Scientist: The target is a phosphoglycerate mutase from Cytophagales, and the binder is a nanobody.

Target sequence: MGRYLLLFVLIVTGYLNLDARQSGKEKISRELATVQAGTTTVYVVRHAEKDTRNSNDQDPELTDAGRKRALALKAYLEDVKVDAFFSTPYKRNQQTITPLAQGRPIQFYESHAYTLLRDKILAEYKGKTVVVVGHSNTVLPIIEAFGAKKPISEITDSDYDNIFKLTVSPKGKARVEAHKFGAPMAATSRL

Starting nanobody: EVQLLESGGGLVQPGGSLRLSCAASGRDFDYYSMGWFRQAPGKGREFVATIRPVEDETYYGDSVKGRFTISRDNSKNTAYLQMNSLRAEDTAVYYCAARVRYDPTSLPNGDADYWGQGTQVTVSS

Here is the predicted structure of the unmutated complex.
């Protein structure tokens, strides 16, 4: 859902100007207002379904279901301009965002260095949108590191369909929305 | 800067059980991959088990799989090795190890940042 309230305010002031050709100034005003809004958006997601069939595989890849979920992540964020991608160096994490990244760089972060990740994002991507791929036990701590309240109590080993939209105002106030994407986990994850 | 202290070793009969503990001093225990290695007299160091910080994933050496269980308690800065169905060939000095940075092959290959002093386990009738 577009957040163009600031654009509306800037557009109103622009319309009072002596603009005989309005389309270029309107587009520039919209881009400028977006940059000036300064809200940082961080999508936080766990890696997609990992292949657990070989208990000796120390860095498992995605299953077929996991690859479909990576495509679903791309589709979910298709209309979102993503400025950066963060992953731990596990294959499953990189594979989860590879379709969305479309050859763009993936930056690595240390899985439990939550405050370093937060500080890097807020310093280098202020007012921008990033995607962070974590693990079942790191996604919620990452959200908390930005100052938002945990949106759910836990992410279990079988939960792969959560995506969290974290927004941080220019003044540092963080809010989080919990959403679902891709194929649902269904009741089969319960006994 | 980080010190690892093993405890819980001792003498046990074949088929018995023993629980080793590894208490870590210092900061940020939940960052560490924790592991256990062992060295029997006249033998090289053998990988036993590792537990990673992400998702508490565990991996075991083939000789102990199904009999040993590694776990961790981040609130106590402690890793554990539950050893069941012990055999004479499990007799060794057991070392706790820790690695701060993630690398999928580093700790199982013995590339650790910190080592404990070791605790003796003897399986004898």
């Amino acid at each position: 859902m577009g957040r163009y309230l600031l654009l509306f305010v800037l557009i109103v002031t622009g319309y009072l100007n002596l603009d005989a050709r309005q389309s270029g100034k309107e587009k520039i005003s919209r881009e400028l207002a977006t940059v000036q809004a300064g809200t940082t958006t961080v999508y936080v997601v766990r890696h997609a379904e990992k292949d657990t069939r070989n208990s000796n595989d120390q860095d498992p890849e995605l299953t077929d279901a996991g690859r479909k979920r990576a495509l679903a992540l791309k589709a979910y964020l298709e209309d979102v301009k993503v400025d950066a991608f963060f992953s731990t160096p596990y294959k499953r994490n990189q594979q989860t965002i590879t379709p969305l990244a479309q050859g763009r760089p993936i930056q690595f972060y240390e899985s439990h260095a939550y405050t370093l990740l937060r500080d890097k994002i807020l310093a280098e991507y202020k007012g921008k949108t990033v995607v962070v791929v974590g693990h079942s036990n790191t996604v919620l701590p990452i959200i908390e590191a930005f100052g938002a309240k945990k949106p759910i109590s836990e992410i279990t080993d079988s939960d792969y369909d959560n995506i969290f939209k974290l927004t941080v105002s220019p003044k540092g106030k963080a809010r989080v929305e919990a959403h679902k994407f891709g194929a649902p986990m269904a009741a089969t994850s319960r006994l | 800067e980080v010190q690892l202290l093993e405890s819980g070793g001792g003498l046990v009969q074949p088929g018995g059980s023993l629980r080793l503990s590894c208490a870590a001093s210092g900061r940020d225990f939940d960052y560490y991959s924790m592991g256990w290695f062992r060295q029997a007299p006249g033998k090289g160091r053998e990988f036993v088990a590792t537990i990673r910080p992400v998702e508490d994933e565990t991996y075991y050496g083939d000789s102990v799989k199904g009999r040993f269980t590694i776990s961790r308690d981040n609130s106590k800065n402690t890793a554990y090795l539950q050893m069941n169905s012990l055999r004479a060939e499990d007799t060794a000095v057991y070392y706790c190890a820790a690695r701060v940075r993630y690398d999928p092959t580093s700790l199982p290959n013995g590339d650790a940042d910190y080592w404990g002093q070791g605790t003796q386990v003897t399986v004898s009738s």

With each chain numbered sequentially, where do the two meet?

Colleague: Mostly on target loops. The site includes a basic cluster of R46, K50 and R92 with H47, H135, S136 and N137 nearby, a polar stretch from S55 to P60, and a surface formed by P89, Y90 and E110 to A113. Every structure and binding effect we discuss is computed rather than measured.

Scientist: The first trial is R52K, in CDR2. The arginine lies against target Q58 and hydrogen bonds to its backbone. What does lysine do?

Colleague: The swap is predicted to be beneficial and is carried forward. K52 still rests on target Q58 and hydrogen bonds to it, while binder Y59 gains contact with target D57. The slimmer lysine may let this loop settle closer while preserving the positive charge.

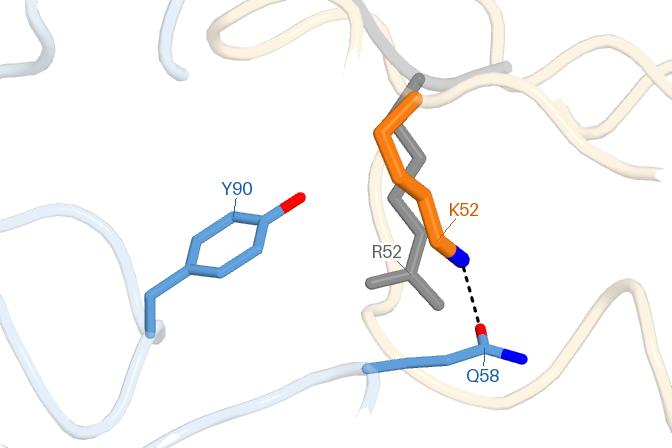
R52K with the old side chain in gray, the new one in orange, and target Q58 and Y90 in blue. These views use one predicted model apiece and draw its polar contacts as dashes; the text goes by what most predictions agree on, which may be fewer bonds.

Scientist: Binder V54 sits against target Y90 and H135. How does V54I fare?

Colleague: It is predicted to be strongly deleterious. Isoleucine keeps both contacts and reaches target S111, but binder E55 loses its packing against target H47. The extra carbon probably crowds a snug space and disturbs the neighboring glutamate.

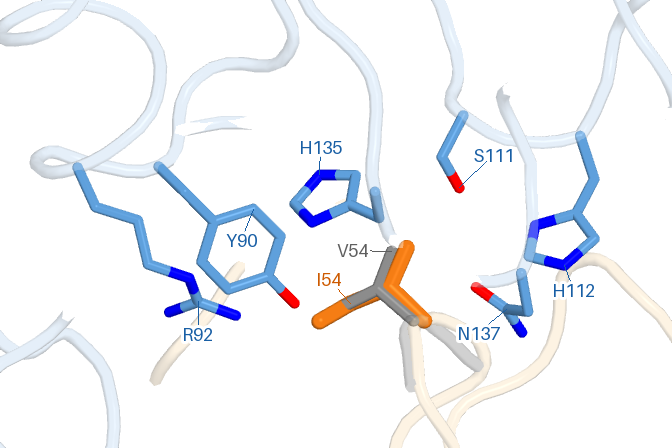
V54I among target Y90, R92, S111, H112, H135 and N137.

Scientist: What about Y59D? That CDR2 tyrosine leans on target D57 and Q58.

Colleague: The prediction is strongly deleterious, and the complex cannot be modelled reliably enough to read new contacts. A plausible cause is that the swap removes the ring and puts a negative charge beside target D57.

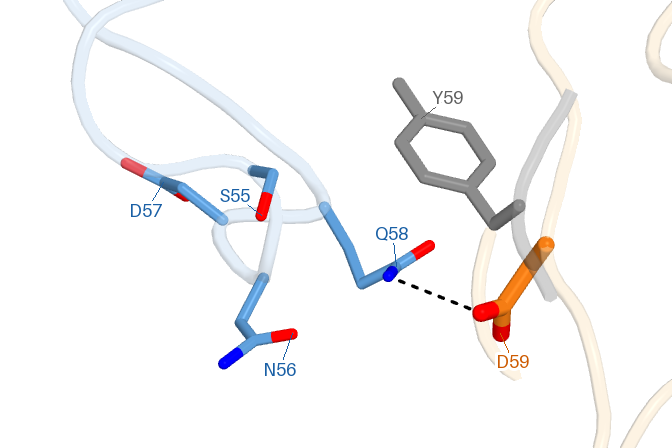
Y59D beside target S55, N56, D57 and Q58.

Scientist: In CDR1, Y31 contacts target H112 and A113 and hydrogen bonds to the H112 backbone. What happens with Y31R?

Colleague: It is predicted to be neutral, and the tyrosine stays. Arginine touches both residues but loses the hydrogen bond. Its long side chain may replace enough of the ring's packing in this design.

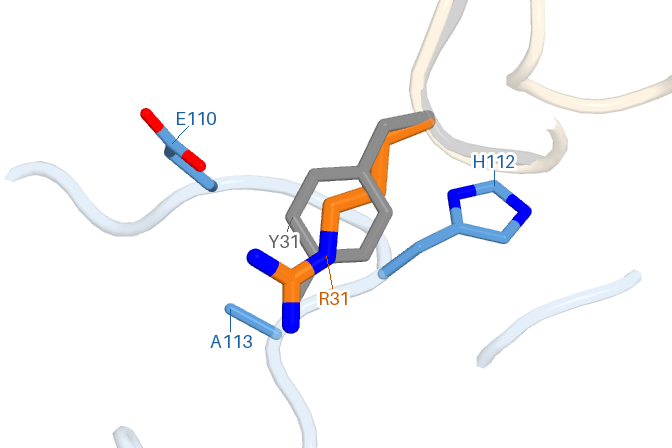
Y31R near target E110, H112 and A113.

Scientist: In CDR3, Y102 lies against target P89, Y90 and E110, and its backbone hydrogen bonds to E110. What does Y102K give?

Colleague: A swap predicted to be deleterious. Lysine still touches target P89 and E110, but the Y90 contact and the backbone bond go, as does the bond from binder Y31 to target H112. A broad ring likely suits this proline and tyrosine surface better than a flexible chain does.

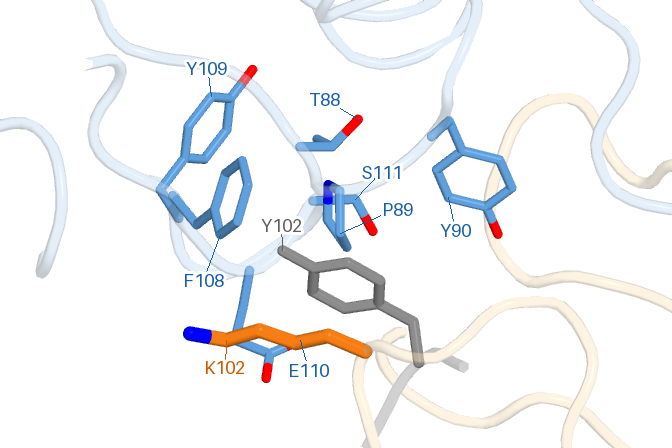
Y102K with nearby target residues, including P89, Y90 and E110.

Scientist: V100, also in CDR3, has no consistent contact with the target. And V100R?

Colleague: That one is predicted to be beneficial, so the best design so far becomes R52K+V100R. R100 forms a salt bridge with target E110, and binder Y102 gains a hydrogen bond to target D59. Arginine seems to have the length and charge to reach a partner that valine cannot.

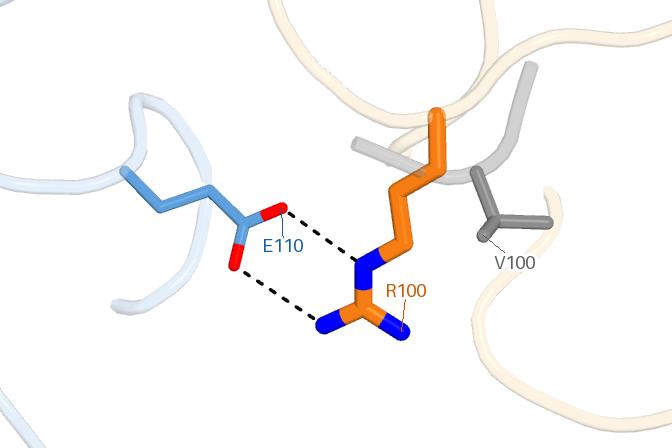
V100R and target E110.

Scientist: Y31R is now tried on that design, where the tyrosine touches target E110, H112 and A113 and bonds to the H112 backbone. How does it go?

Colleague: Here it is predicted to be deleterious. R31 keeps those contacts and makes a salt bridge with target E110, but again loses the hydrogen bond. With binder R100 already paired to E110, a second arginine may compete for the same charge. A swap's effect can depend on what surrounds it.

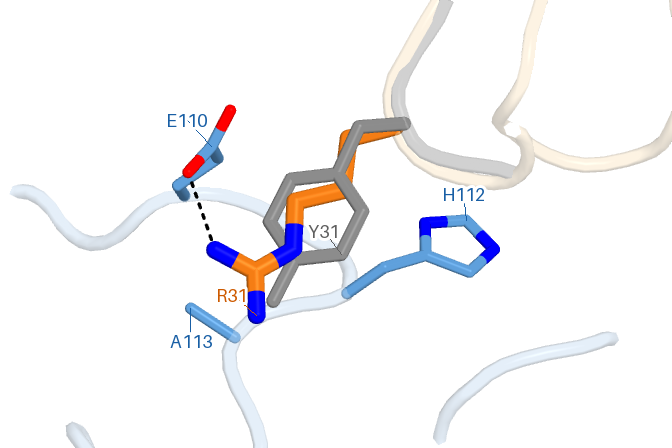
Y31R alongside target E110, H112 and A113.

Scientist: The backbone of P53, in CDR2, hydrogen bonds to target N137. What is the effect of P53M?

Colleague: Strongly deleterious, by the prediction. Methionine keeps that bond, touches target H112 and adds a backbone bond to it, while binder P104 picks up target Y90. However, binder Y31 loses target E110, and binder Y102 loses its bond to target D59. Proline restricts the backbone, so a larger, more flexible residue may unsettle the loop and shift the interface.

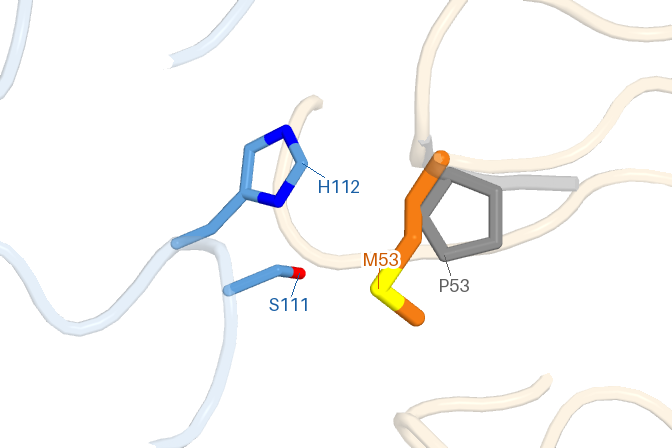
P53M next to target S111 and H112.

Scientist: Binder E55 forms salt bridges with target R46, K50 and R92, hydrogen bonds with H47, S136 and N137, and touches H135. It also lies near target D157, a like charge. What comes of E55S?

Colleague: It is predicted to be strongly deleterious, and no dependable arrangement of the complex emerges. Serine is short and uncharged, so it presumably leaves the basic cluster without its central partner, which outweighs any relief near target D157.

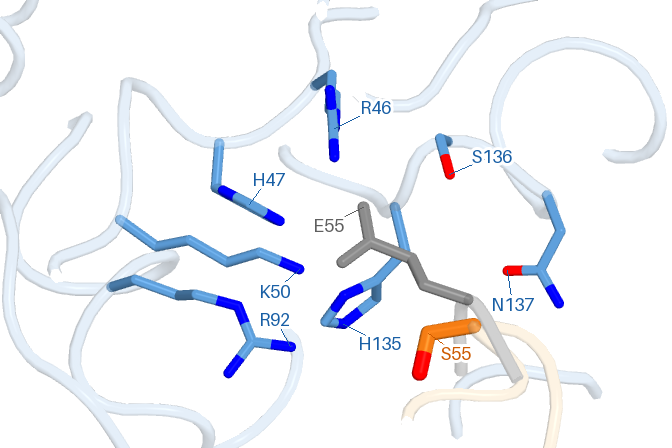
E55S laid onto the earlier design's pose, with target R46, H47, K50, R92, H135, S136 and N137.

Scientist: D30, in CDR1, rests against target H112. How about D30L?

Colleague: A strongly deleterious effect is predicted. Leucine touches target H112 too, so the contacts do not explain the result.

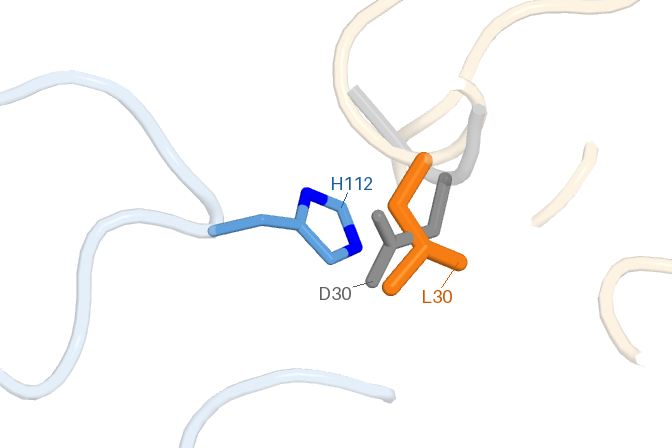
D30L beside target H112.

Scientist: In the best design so far, binder Y59 contacts target Q58. What does Y59V do?

Colleague: It is predicted to be neutral and is not kept. Valine touches target N56 and Q58, binder D62 gains a hydrogen bond to N56, and binder K52 loses its packing on Q58. The ring thus appears dispensable, which suggests that aspartate's problem here is its charge or polarity.

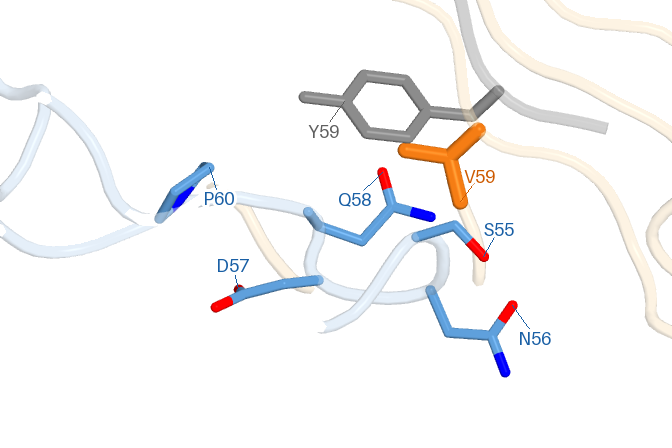
Y59V with target S55, N56, D57, Q58 and P60.

Scientist: Back at binder E55, with its salt bridges to target R46, K50 and R92, what happens with E55D?

Colleague: The swap is predicted to be strongly deleterious. Aspartate still pairs with target R46 and R92, keeps the hydrogen bonds and adds one to H135. But it loses the K50 salt bridge and the packing on H47 and S136. Being one carbon shorter, it probably cannot span the whole pocket, so reach seems to matter as well as charge.

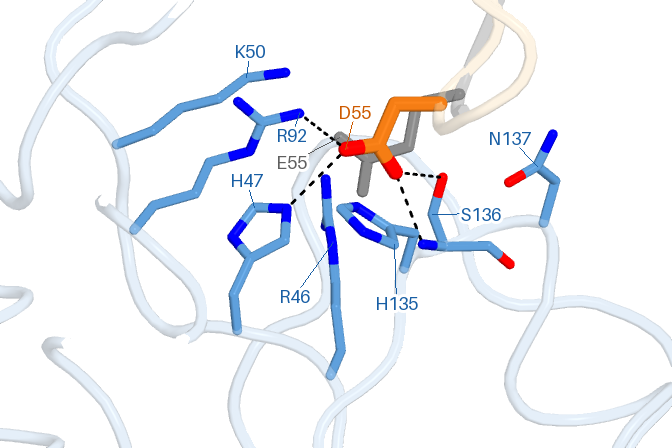
E55D among target R46, H47, K50, R92, H135, S136 and N137.

Scientist: P108, in CDR3, only grazes target Q58. What is the outcome for P108S?

Colleague: Serine is predicted to be beneficial and joins the best design so far. S108 hydrogen bonds to target Q58. The gain likely comes from turning a marginal contact into a polar one that suits glutamine.

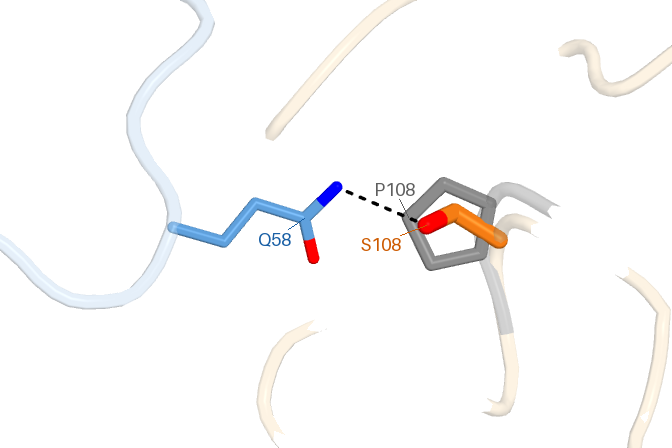
P108S and target Q58.

Scientist: Binder E57, in CDR2, makes salt bridges with target K50 and R92. How does E57D compare?

Colleague: The prediction is neutral, and glutamate stays. Aspartate makes both salt bridges, so this position apparently tolerates a shorter acid.

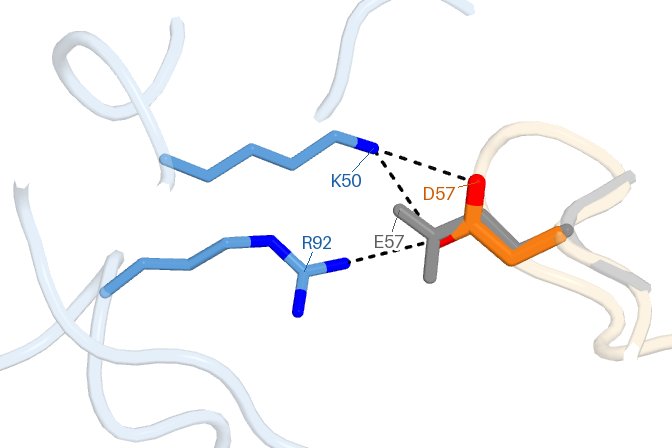
E57D with target K50 and R92.

Scientist: And E57L, replacing that same partner of target K50 and R92?

Colleague: It is predicted to be strongly deleterious. Leucine merely brushes those residues and cannot form either salt bridge. Taken with the aspartate trial, this points to negative charge as the main need here.

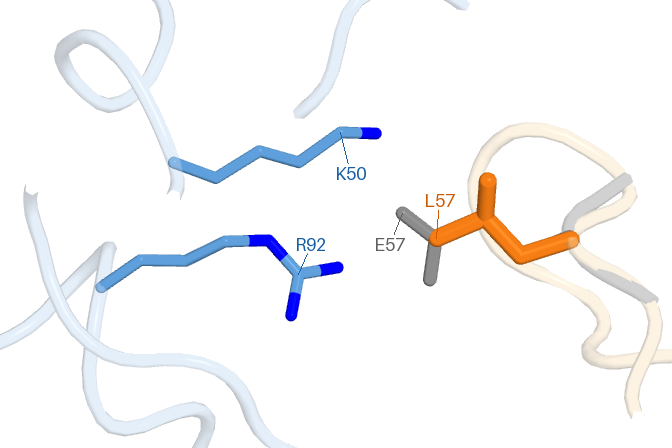
E57L with target K50 and R92.

Scientist: Which design is best overall?

Colleague: R52K+V100R+P108S. Together the swaps are predicted to be strongly beneficial relative to the start, and the interface is modelled with confidence.

Its sequence: EVQLLESGGGLVQPGGSLRLSCAASGRDFDYYSMGWFRQAPGKGREFVATIKPVEDETYYGDSVKGRFTISRDNSKNTAYLQMNSLRAEDTAVYYCAARRRYDPTSLSNGDADYWGQGTQVTVSS

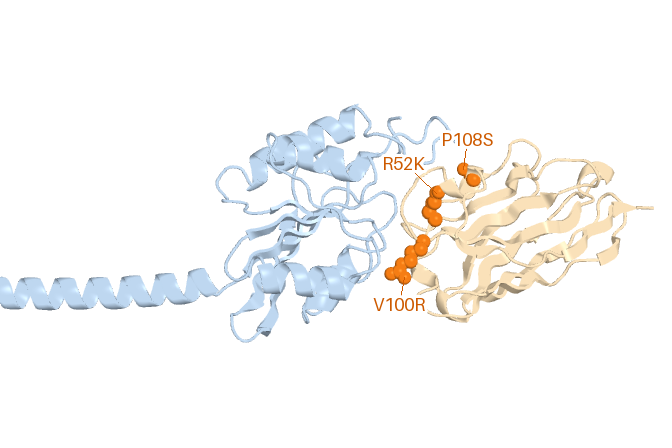
The whole final complex, with the target in pale blue, the binder in pale orange, and the side chains of R52K+V100R+P108S as orange spheres.

Scientist: So what does this target want from a binder?

Colleague: The predictions favor two acids in CDR2 facing the target's basic cluster: glutamate at binder position 55, and either glutamate or aspartate at 57. Beside them, they favor the compact P53 and V54. They also favor keeping binder D30 and Y31 against target H112, and the ring of binder Y102 against target P89 and Y90.

Around that core, the predicted gains come from polar partners: binder K52 and S108 for target Q58, and binder R100 for target E110. Binder position 59 accepts tyrosine or valine.

The predictions argue against shortening binder E55, removing the charge at 55 or 57, adding bulk at 53 or 54, placing aspartate at 59, or adding arginine at 31 once R100 is present. A new contact seems most useful when it leaves the existing ones intact.